The surface to be covered is a helical face of ribosome-recycling factor, where charged and polar side chains mingle with a few nonpolar ones. The binder is a 65-residue miniprotein. All structures here are models, and every verdict on binding is a prediction computed from them, not a measurement.

Target sequence: MEKVEMILMESEEKMEKTLSVLKSEYLMIRVGRANPHVLDKVSVDFYGQMTPINQTSNISVQDGKCLVIAPWDKGLLKNIEKAILGSNVGITPTNDGNVIRLVFPDLTEERRIEISKQVRKMAEEGKVAVRNIRRDTLDTLKKMKTAKEITEDEYTDFEKEVNDTTQRSVESVDKLQAEKEKEVMTV

Starting binder: QSEYDDNSPAGKEARRQALLRAIAEFERTGDASELFFTLLFFAAYYDDDDPEDREILRRMRAALR

Modelled complex:
């Protein structure tokens, strides 16, 4: 039935959106270590005017752990280095004559444990969100059964399909969690 | 049906208010746990075509940074 196919497809889409948010937020944990926004308030003297370094330089991320600052004018390299050293960024820059690099330090063991607990809690909440979607979908199908829009046998088949989709989504959460915990503990 | 599952104007407004409360609580305490749970719950019901939903999601993701 076309209406039920839409309901089942929407249920799967909702679960995929939940997984996408979880995955995106896990990526933020890693990206947050090499975050160009730590430089937003750092300025350099550019021809007598204090100018944000993102307006004098191309800022990129290398390997997730290193910010690379490539000024358009290499004469600014020493000024940028000094500006970063005098700032609250807290990372000692390296200057190779072409670019400034900020290597974000590895996590302490204490911080690593904290992040691992956060990762676990995020996965638990992801599973709750997935199971809430299952409940809402099953409630909708049950109303259709009561309204005689689907038969009892059809409801049983559709319930199995929703439960199978839910199980696959829960397994995907477990996989994302395991991959993230491994990444956190390896670093 | 939970208050966050309703696609009526009242249900959408309730979801938006829950998100705004979670953002305000995070700004007050620095504790992201309730904000993240609310983000996951709202993501399933997010309307890509609603500029209000897009702005609230943007604020939540920025707050979690």
């Amino acid at each position: 039935m076309e209406k039920v196919e839409m309901i089942l497809m929407e249920s799967e889409e909702k679960m995929e959106k939940t997984l996408s948010v979880l995955k995106s937020e896990y990526l933020m944990i890693r990206v947050g270590r090499a975050n160009p926004h730590v430089l937003d308030k750092v300025s350099v003297d550019f021809y007598g005017q204090m100018t944000p370094i993102n307006q004098t330089s191309n800022i990129s991320v290398q390997d997730g752990k290193c910010l690379v600052i490539a000024p358009w004018d290499k004469g600014l390299l020493k000024n940028i280095e000094k500006a970063i050293l005098g700032s609250n960024v807290g990372i000692t820059p390296t200057n190779d004559g072409n670019v400034i690099r900020l290597v974000f330090p590895d996590l302490t063991e204490e911080r690593r444990i904290e992040i691992s607990k956060q990762v676990r809690k995020m996965a638990e909440e992801g599973k709750v969100a997935v199971r809430n979607i299952r409940r809402d979908t099953l409630d909708t199908l049950k109303k259709m059964k009561t309204a005689k829009e689907i038969t009892e046998d059809e409801y049983t088949d559709f319930e199995k399909e929703v439960n199978d989709t839910t199980q696959r989504s829960v397994e995907s959460v477990d996989k994302l969690q395991a991959e993230k915990e491994k990444e956190v503990m390896t670093v | 049906q939970s208050e966050y599952d309703d696609n009526s104007p009242a249900g959408k407004e309730a979801r938006r208010q829950a998100l705004l409360r979670a953002i305000a609580e995070f700004e007050r305490t620095g504790d992201a746990s309730e904000l993240f749970f609310t983000l996951l719950f709202f993501a399933a019901y997010y309307d890509d075509d609603d500029p209000e939903d897009r702005e609230i999601l943007r604020r939540m993701r920025a707050a979690l940074r």

Each mutant is made from, and compared with, the working design, meaning the best so far. At first this is the starting binder, which the modelling cannot place reliably on the target. Substitutions always refer to the binder.

Problem. Should Y4F+E13Q+T38S+L39R be considered a predicted gain-of-binding mutant?

Solution. No, it is predicted to lose binding. The substitutions touch a loop and the first two helices, with L39R putting a charge in place of a nonpolar side chain. Neither design docks convincingly, so contacts cannot explain the loss.

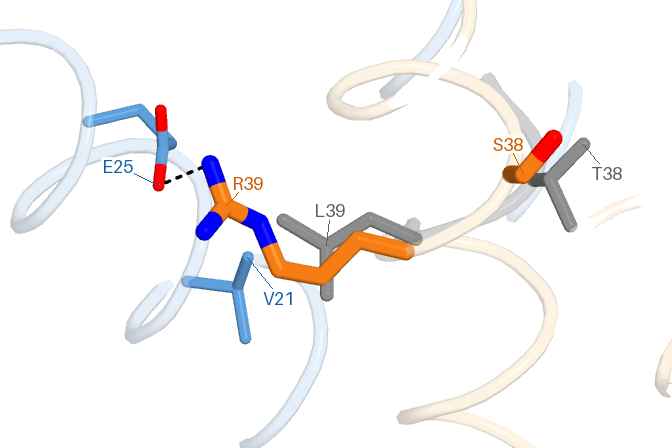
L39R and T38S with target V21 and E25, showing old side chains in gray, new ones in orange and target residues in blue. Throughout, dashed lines are the polar contacts of just the one model drawn; the text goes by what most predictions agree on, which may be fewer bonds.

Problem. Is F36L+L39D predicted to harm binding?

Solution. Yes, it is likely harmful. Helix 2 loses an aromatic ring and gains a negative charge. Burying aspartate is generally costly, but without a trustworthy pose that is only a guess.

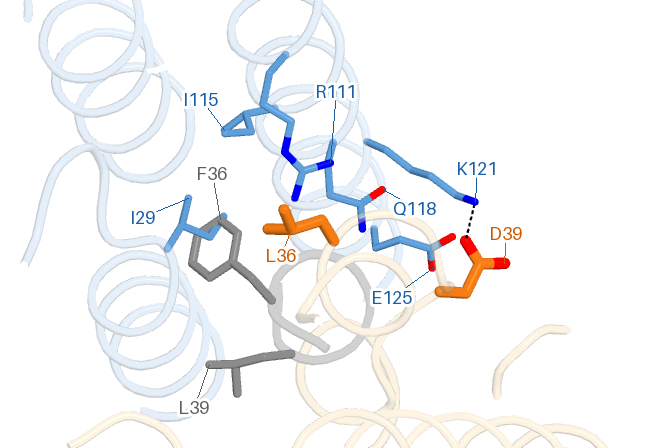
F36L and L39D, designs superimposed, with target residues including Q118, K121 and E125.

Problem. Is complex formation predicted to be favoured or disfavoured by D5E+F37D?

Solution. Disfavoured. An acidic loop residue lengthens, and a helix 2 ring becomes a carboxylate. The binder's placement stays uncertain, leaving the cause open.

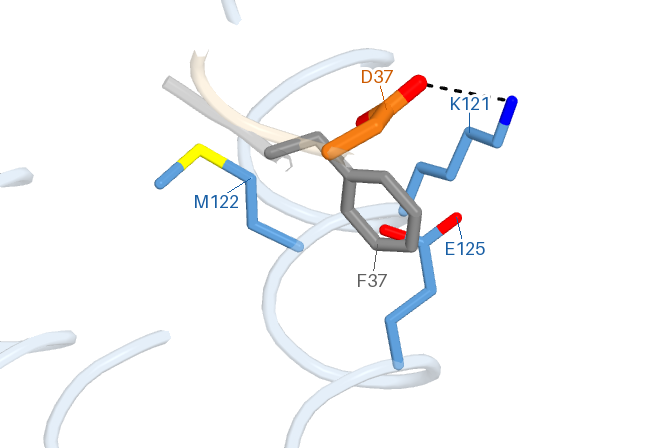
F37D, designs superimposed, with target K121, M122 and E125.

Problem. Is S33A+Y45F expected to strengthen or weaken the complex?

Solution. To weaken it. Each substitution removes a hydroxyl from helix 2, but there is no dependable interface in which to trace the effect.

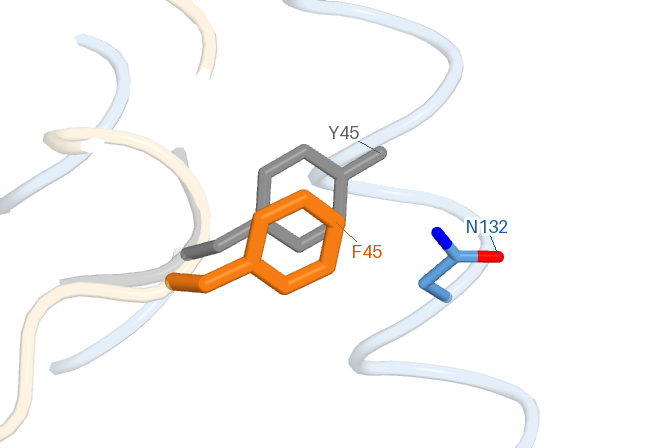
Y45F, designs superimposed, with target N132.

Problem. Say whether L39M+A44G raises predicted binding.

Solution. It does, greatly, and this mutant becomes the working design. Helix 2 now has a defined position: M39 rests on target V21 and E25, while G44 grazes target K14 and K17. Flexible, uncharged methionine plausibly suits the valine, and glycine may allow a closer approach, though their shares cannot be separated.

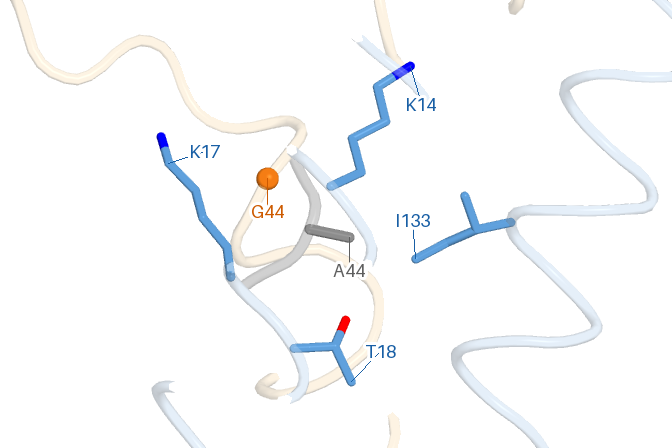
A44G with target K14, K17, T18 and I133.

Problem. What happens to predicted binding in the F36T+A43K mutant?

Solution. It falls sharply, and the pose becomes unreliable. In the working design, F36 lies against target E25, M122 and E125, and A43 against target V21. Threonine offers less nonpolar surface, and lysine may be too long for alanine's space.

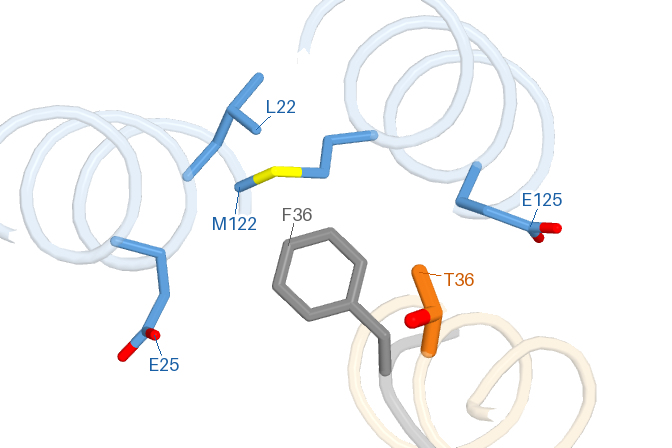
F36T, designs superimposed, with target L22, E25, M122 and E125.

Problem. Should L40V+R65A count as a gain-of-binding mutant in the model?

Solution. No, it loses much of its predicted binding and no longer docks clearly. L40 nestles among target T18, V21, L22 and E125, which the shorter valine may not reach. Alanine also cannot keep the salt bridge from terminal R65 to target E25. Either change could be responsible.

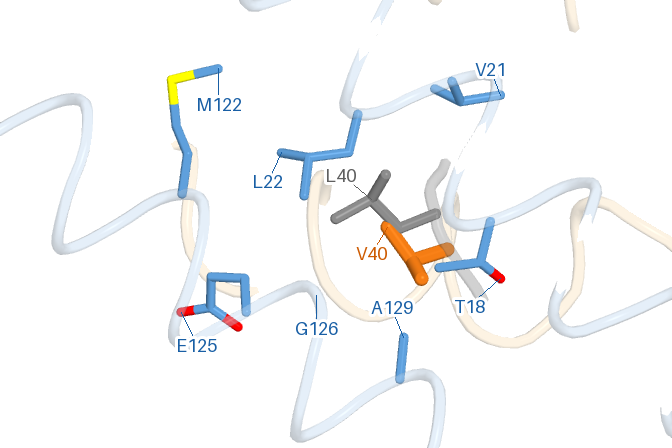
L40V, designs superimposed, with target residues including T18, V21, L22 and E125.

Problem. Is F41S+A43Q expected to be harmful to binding?

Solution. Yes, very harmful, and no credible pose remains. The substitutions remove the F41 ring from target A129 and N132 and put a larger, polar side chain where A43 meets target V21. Crowding at position 43 is a plausible cause, though untested alone.

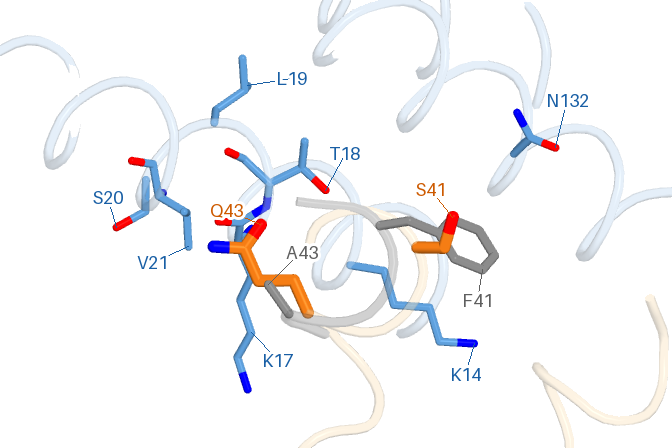
A43Q and F41S, designs superimposed, with target residues including K17, V21 and N132.

Problem. Does the model favour or disfavour complex formation with F36I+Y46F?

Solution. It favours it, and both substitutions enter the working design. I36 keeps the phenylalanine's contact with target M122, though not those with E25 and E125, suggesting that a smaller nonpolar group suffices. Loop residue 46, previously without a lasting contact, now makes a backbone hydrogen bond to target K17, so any help from its ring is probably indirect.

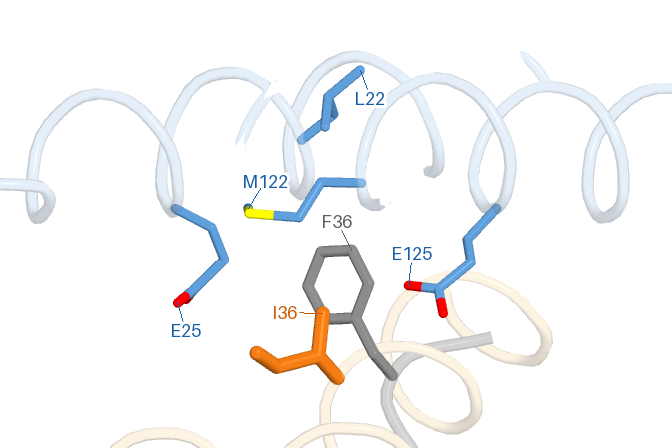
F36I with target L22, E25, M122 and E125.

Problem. Does F26A+A43G strengthen or weaken the modelled complex?

Solution. It weakens it severely, leaving the docking uncertain. Glycine removes the methyl group that touches target V21 and may loosen helix 2. F26, in helix 1, has no persistent target contact, but its ring could support the binder's own fold.

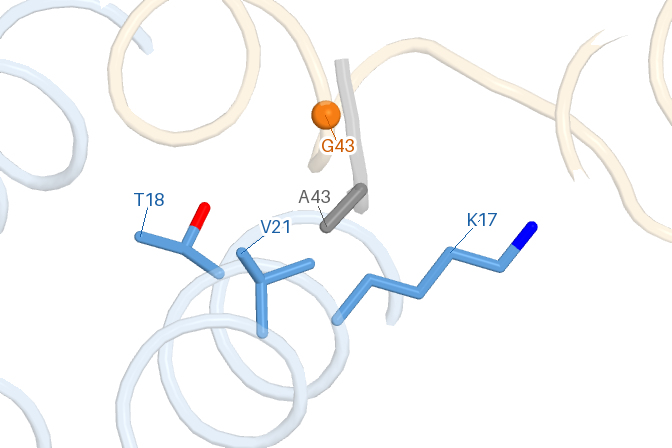
A43G with target K17, T18 and V21.

Problem. Say whether D5E+I36Q+F37Y+F41A raises computed binding.

Solution. It doesn't; it lowers it greatly. Residue 5 loses contact with the like-charged target D136. Q36 stays on target M122 and hydrogen-bonds to Q118. Residue 37 moves from target E125 and V128 to K121, M122 and E125, while A41 gives up the ring's contact with target N132 and only brushes E125 and A129. Elsewhere, binder L40 reaches target M122, and binder S33 loses its hydrogen bond to target K121. This mix of gains and losses identifies no single cause.

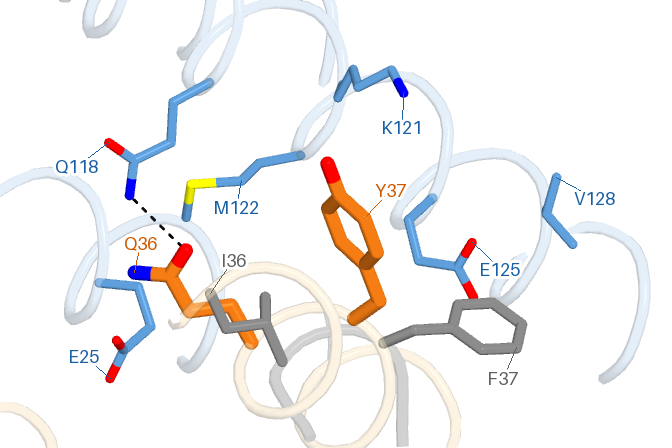
F37Y and I36Q with target residues including Q118, K121, M122 and E125.

Problem. What is expected to happen to binding in the D5R+E13Q+F37Y+F41S mutant?

Solution. It likely goes up, and all four substitutions are carried forward. Where D5 met target D136 with a like charge, R5 forms a salt bridge and also leans on target N132, despite the nearby positive R135. Q13, like E13, stays off the target. Y37 and the small residue 41 make the same contacts as in the previous mutant, which points to the charge reversal or the retained I36 as the difference, without proving either. Binder I36 also gains target E25 as M39 leaves it, and binder A43 shifts from target V21 to K17.

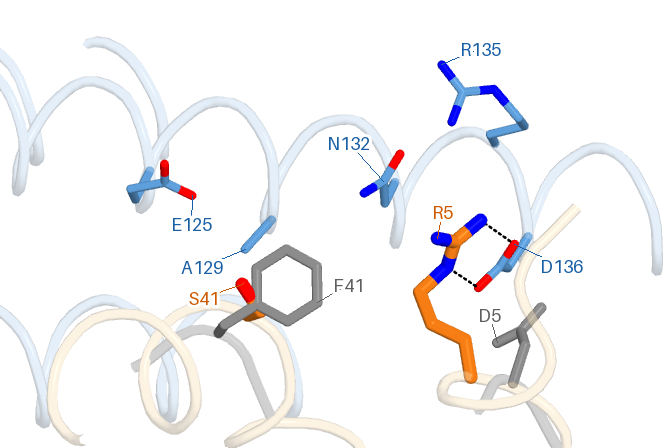
D5R and F41S, designs superimposed, with target E125, A129, N132, R135 and D136.

Problem. Should R5A+A43L be classed as a predicted gain-of-binding mutant?

Solution. No, the predicted loss is large, and the binder has no reliable placement. Alanine cannot make the salt bridge to target D136, and leucine adds bulk where A43 meets target K17. Both are plausible costs.

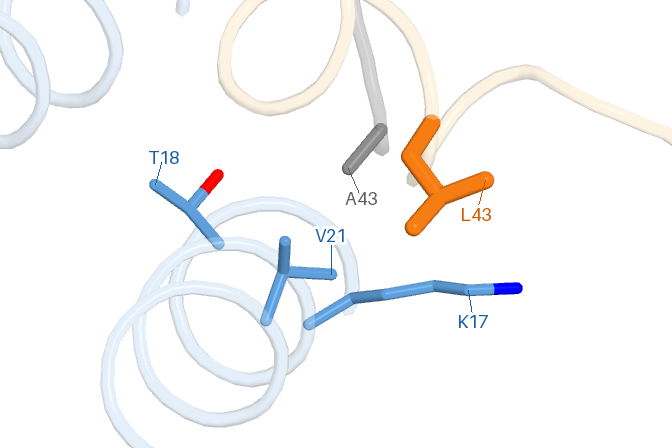
A43L with target K17, T18 and V21.

Problem. Is E3D+D48Y likely to harm binding in the model?

Solution. Yes, severely. Neither loop position holds a target contact beforehand, and D3 still has none. Y48 reaches target K17, and binder M39 and A43 regain target E25 and V21. However, binder I36 leaves target E25, and Y37 leaves target K121 and M122. The new ring may pull helix 2 from a better seat.

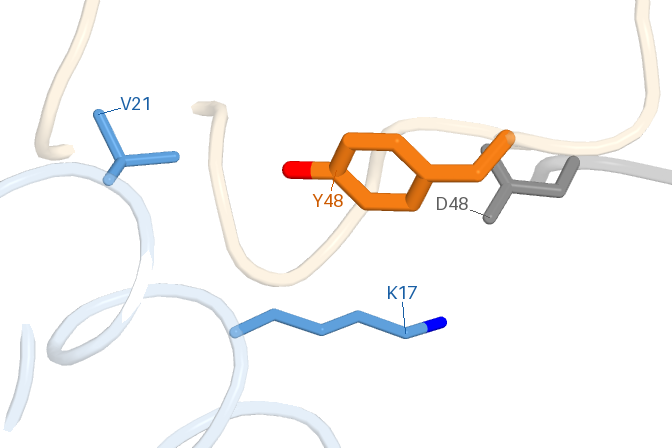
D48Y with target K17 and V21.

Problem. Is complex formation expected to be favoured or disfavoured by D6S+L64Y?

Solution. Favoured, so this becomes the working design. In helix 3, L64 only skims target E25, whereas Y64 hydrogen-bonds to it, as suits a hydroxyl facing a carboxylate. That is the visible gain, although D6S, which has no stable target contact before or after, may help indirectly.

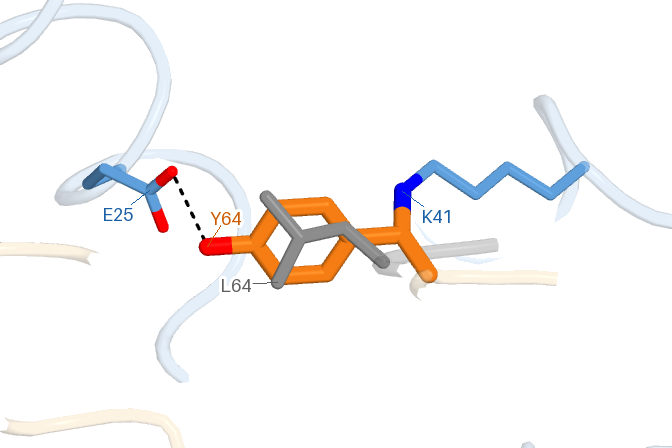
L64Y, designs superimposed, with target E25 and K41.

Problem. Is F26A+T38V predicted to strengthen or weaken the complex?

Solution. To weaken it. Neither position engages the target in either design, and binder A43 and Y64 even gain packing against target V21 and E25, respectively. The contacts do not explain the loss; poorer packing within the binder might.

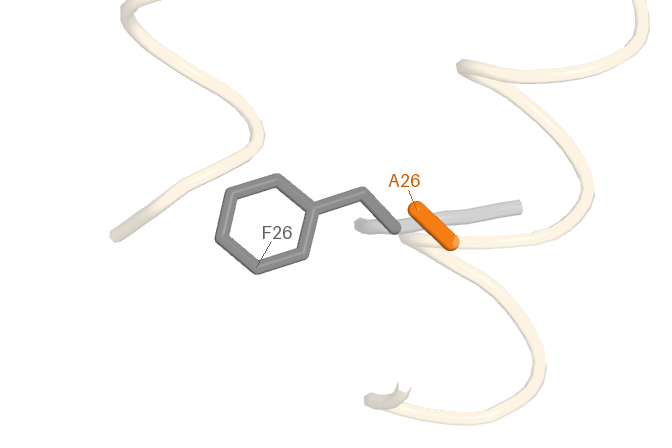
F26A, with no target residue close enough to be drawn.

Problem. Say whether R5F+Y37W raises modelled binding.

Solution. It doesn't; it lowers it. F5 still covers target N132 and D136 but cannot form the salt bridge. W37 keeps target E125 and trades K121 and M122 for V128. Binder L40 also leaves target M122, gaining T18 and E125. Extra aromatic surface apparently fails to replace the charge pair and the packing on methionine.

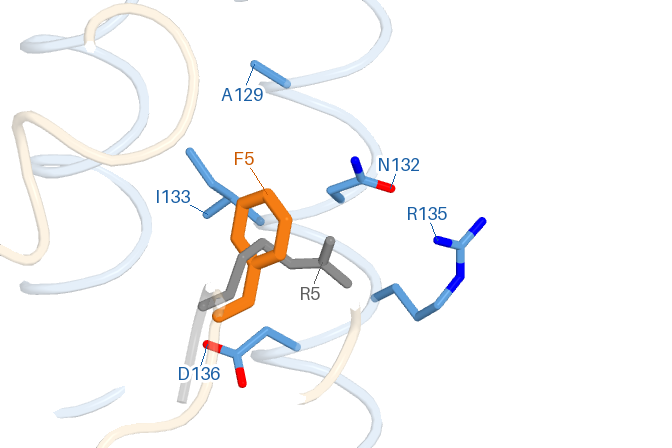
R5F with target A129, N132, I133, R135 and D136.

Problem. What happens to computed binding in the L40Y+F46L mutant?

Solution. It drops steeply, and the pose is no longer dependable. L40 sits among target V21, L22 and M122, a nonpolar patch that may not accommodate tyrosine's larger ring and hydroxyl. F46 by now only grazes target K17, so position 40 is the likelier cause.

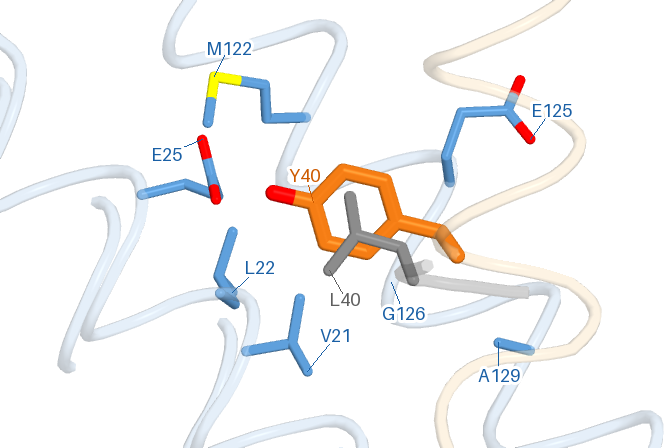
L40Y with target residues including V21, L22, M122 and E125.

The best design overall is the one reached with D6S+L64Y, which carries D5R+D6S+E13Q+F36I+F37Y+L39M+F41S+A44G+Y46F+L64Y relative to the start. It is predicted to bind far better than the starting binder, through a confidently modelled interface.

Final binder: QSEYRSNSPAGKQARRQALLRAIAEFERTGDASELIYTMLSFAGYFDDDDPEDREILRRMRAAYR

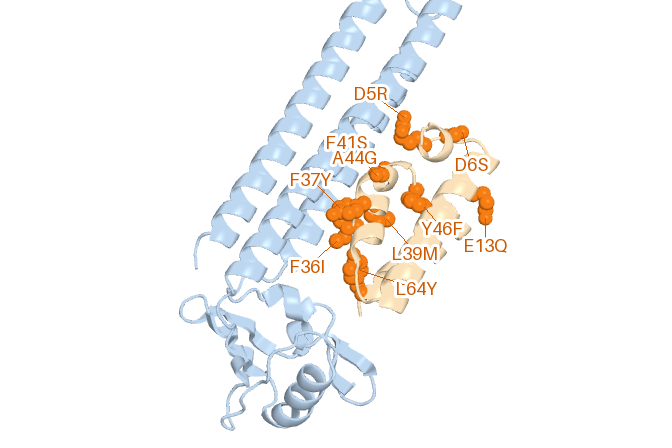
The whole final complex, with the target pale blue, the binder pale orange and side chains that differ from the start as orange spheres.

For this target, the predictions favour a helix that lays medium-sized nonpolar side chains on the central patch: binder I36 on target M122 and E25, M39 on target V21, and L40 on target V21, L22 and M122. Beside them, binder Y37 covers target K121, M122 and E125, and binder A43, followed by glycine, fits against target K17.

At the edges, they favour partners for the target's acids. Binder R5 pairs with target D136, Y64 hydrogen-bonds to target E25, and the unchanged Y45 hydrogen-bonds to target D136 while resting on K14 and I133.

Because substitutions always came in groups, the warnings are inferences. The predictions argue against a charge at binder position 39, a polar residue at 36, shrinking or enlarging L40, replacing A43, and giving up R5 or the F26 ring. They also discourage chasing a new peripheral contact at the expense of helix 2's packing on the target.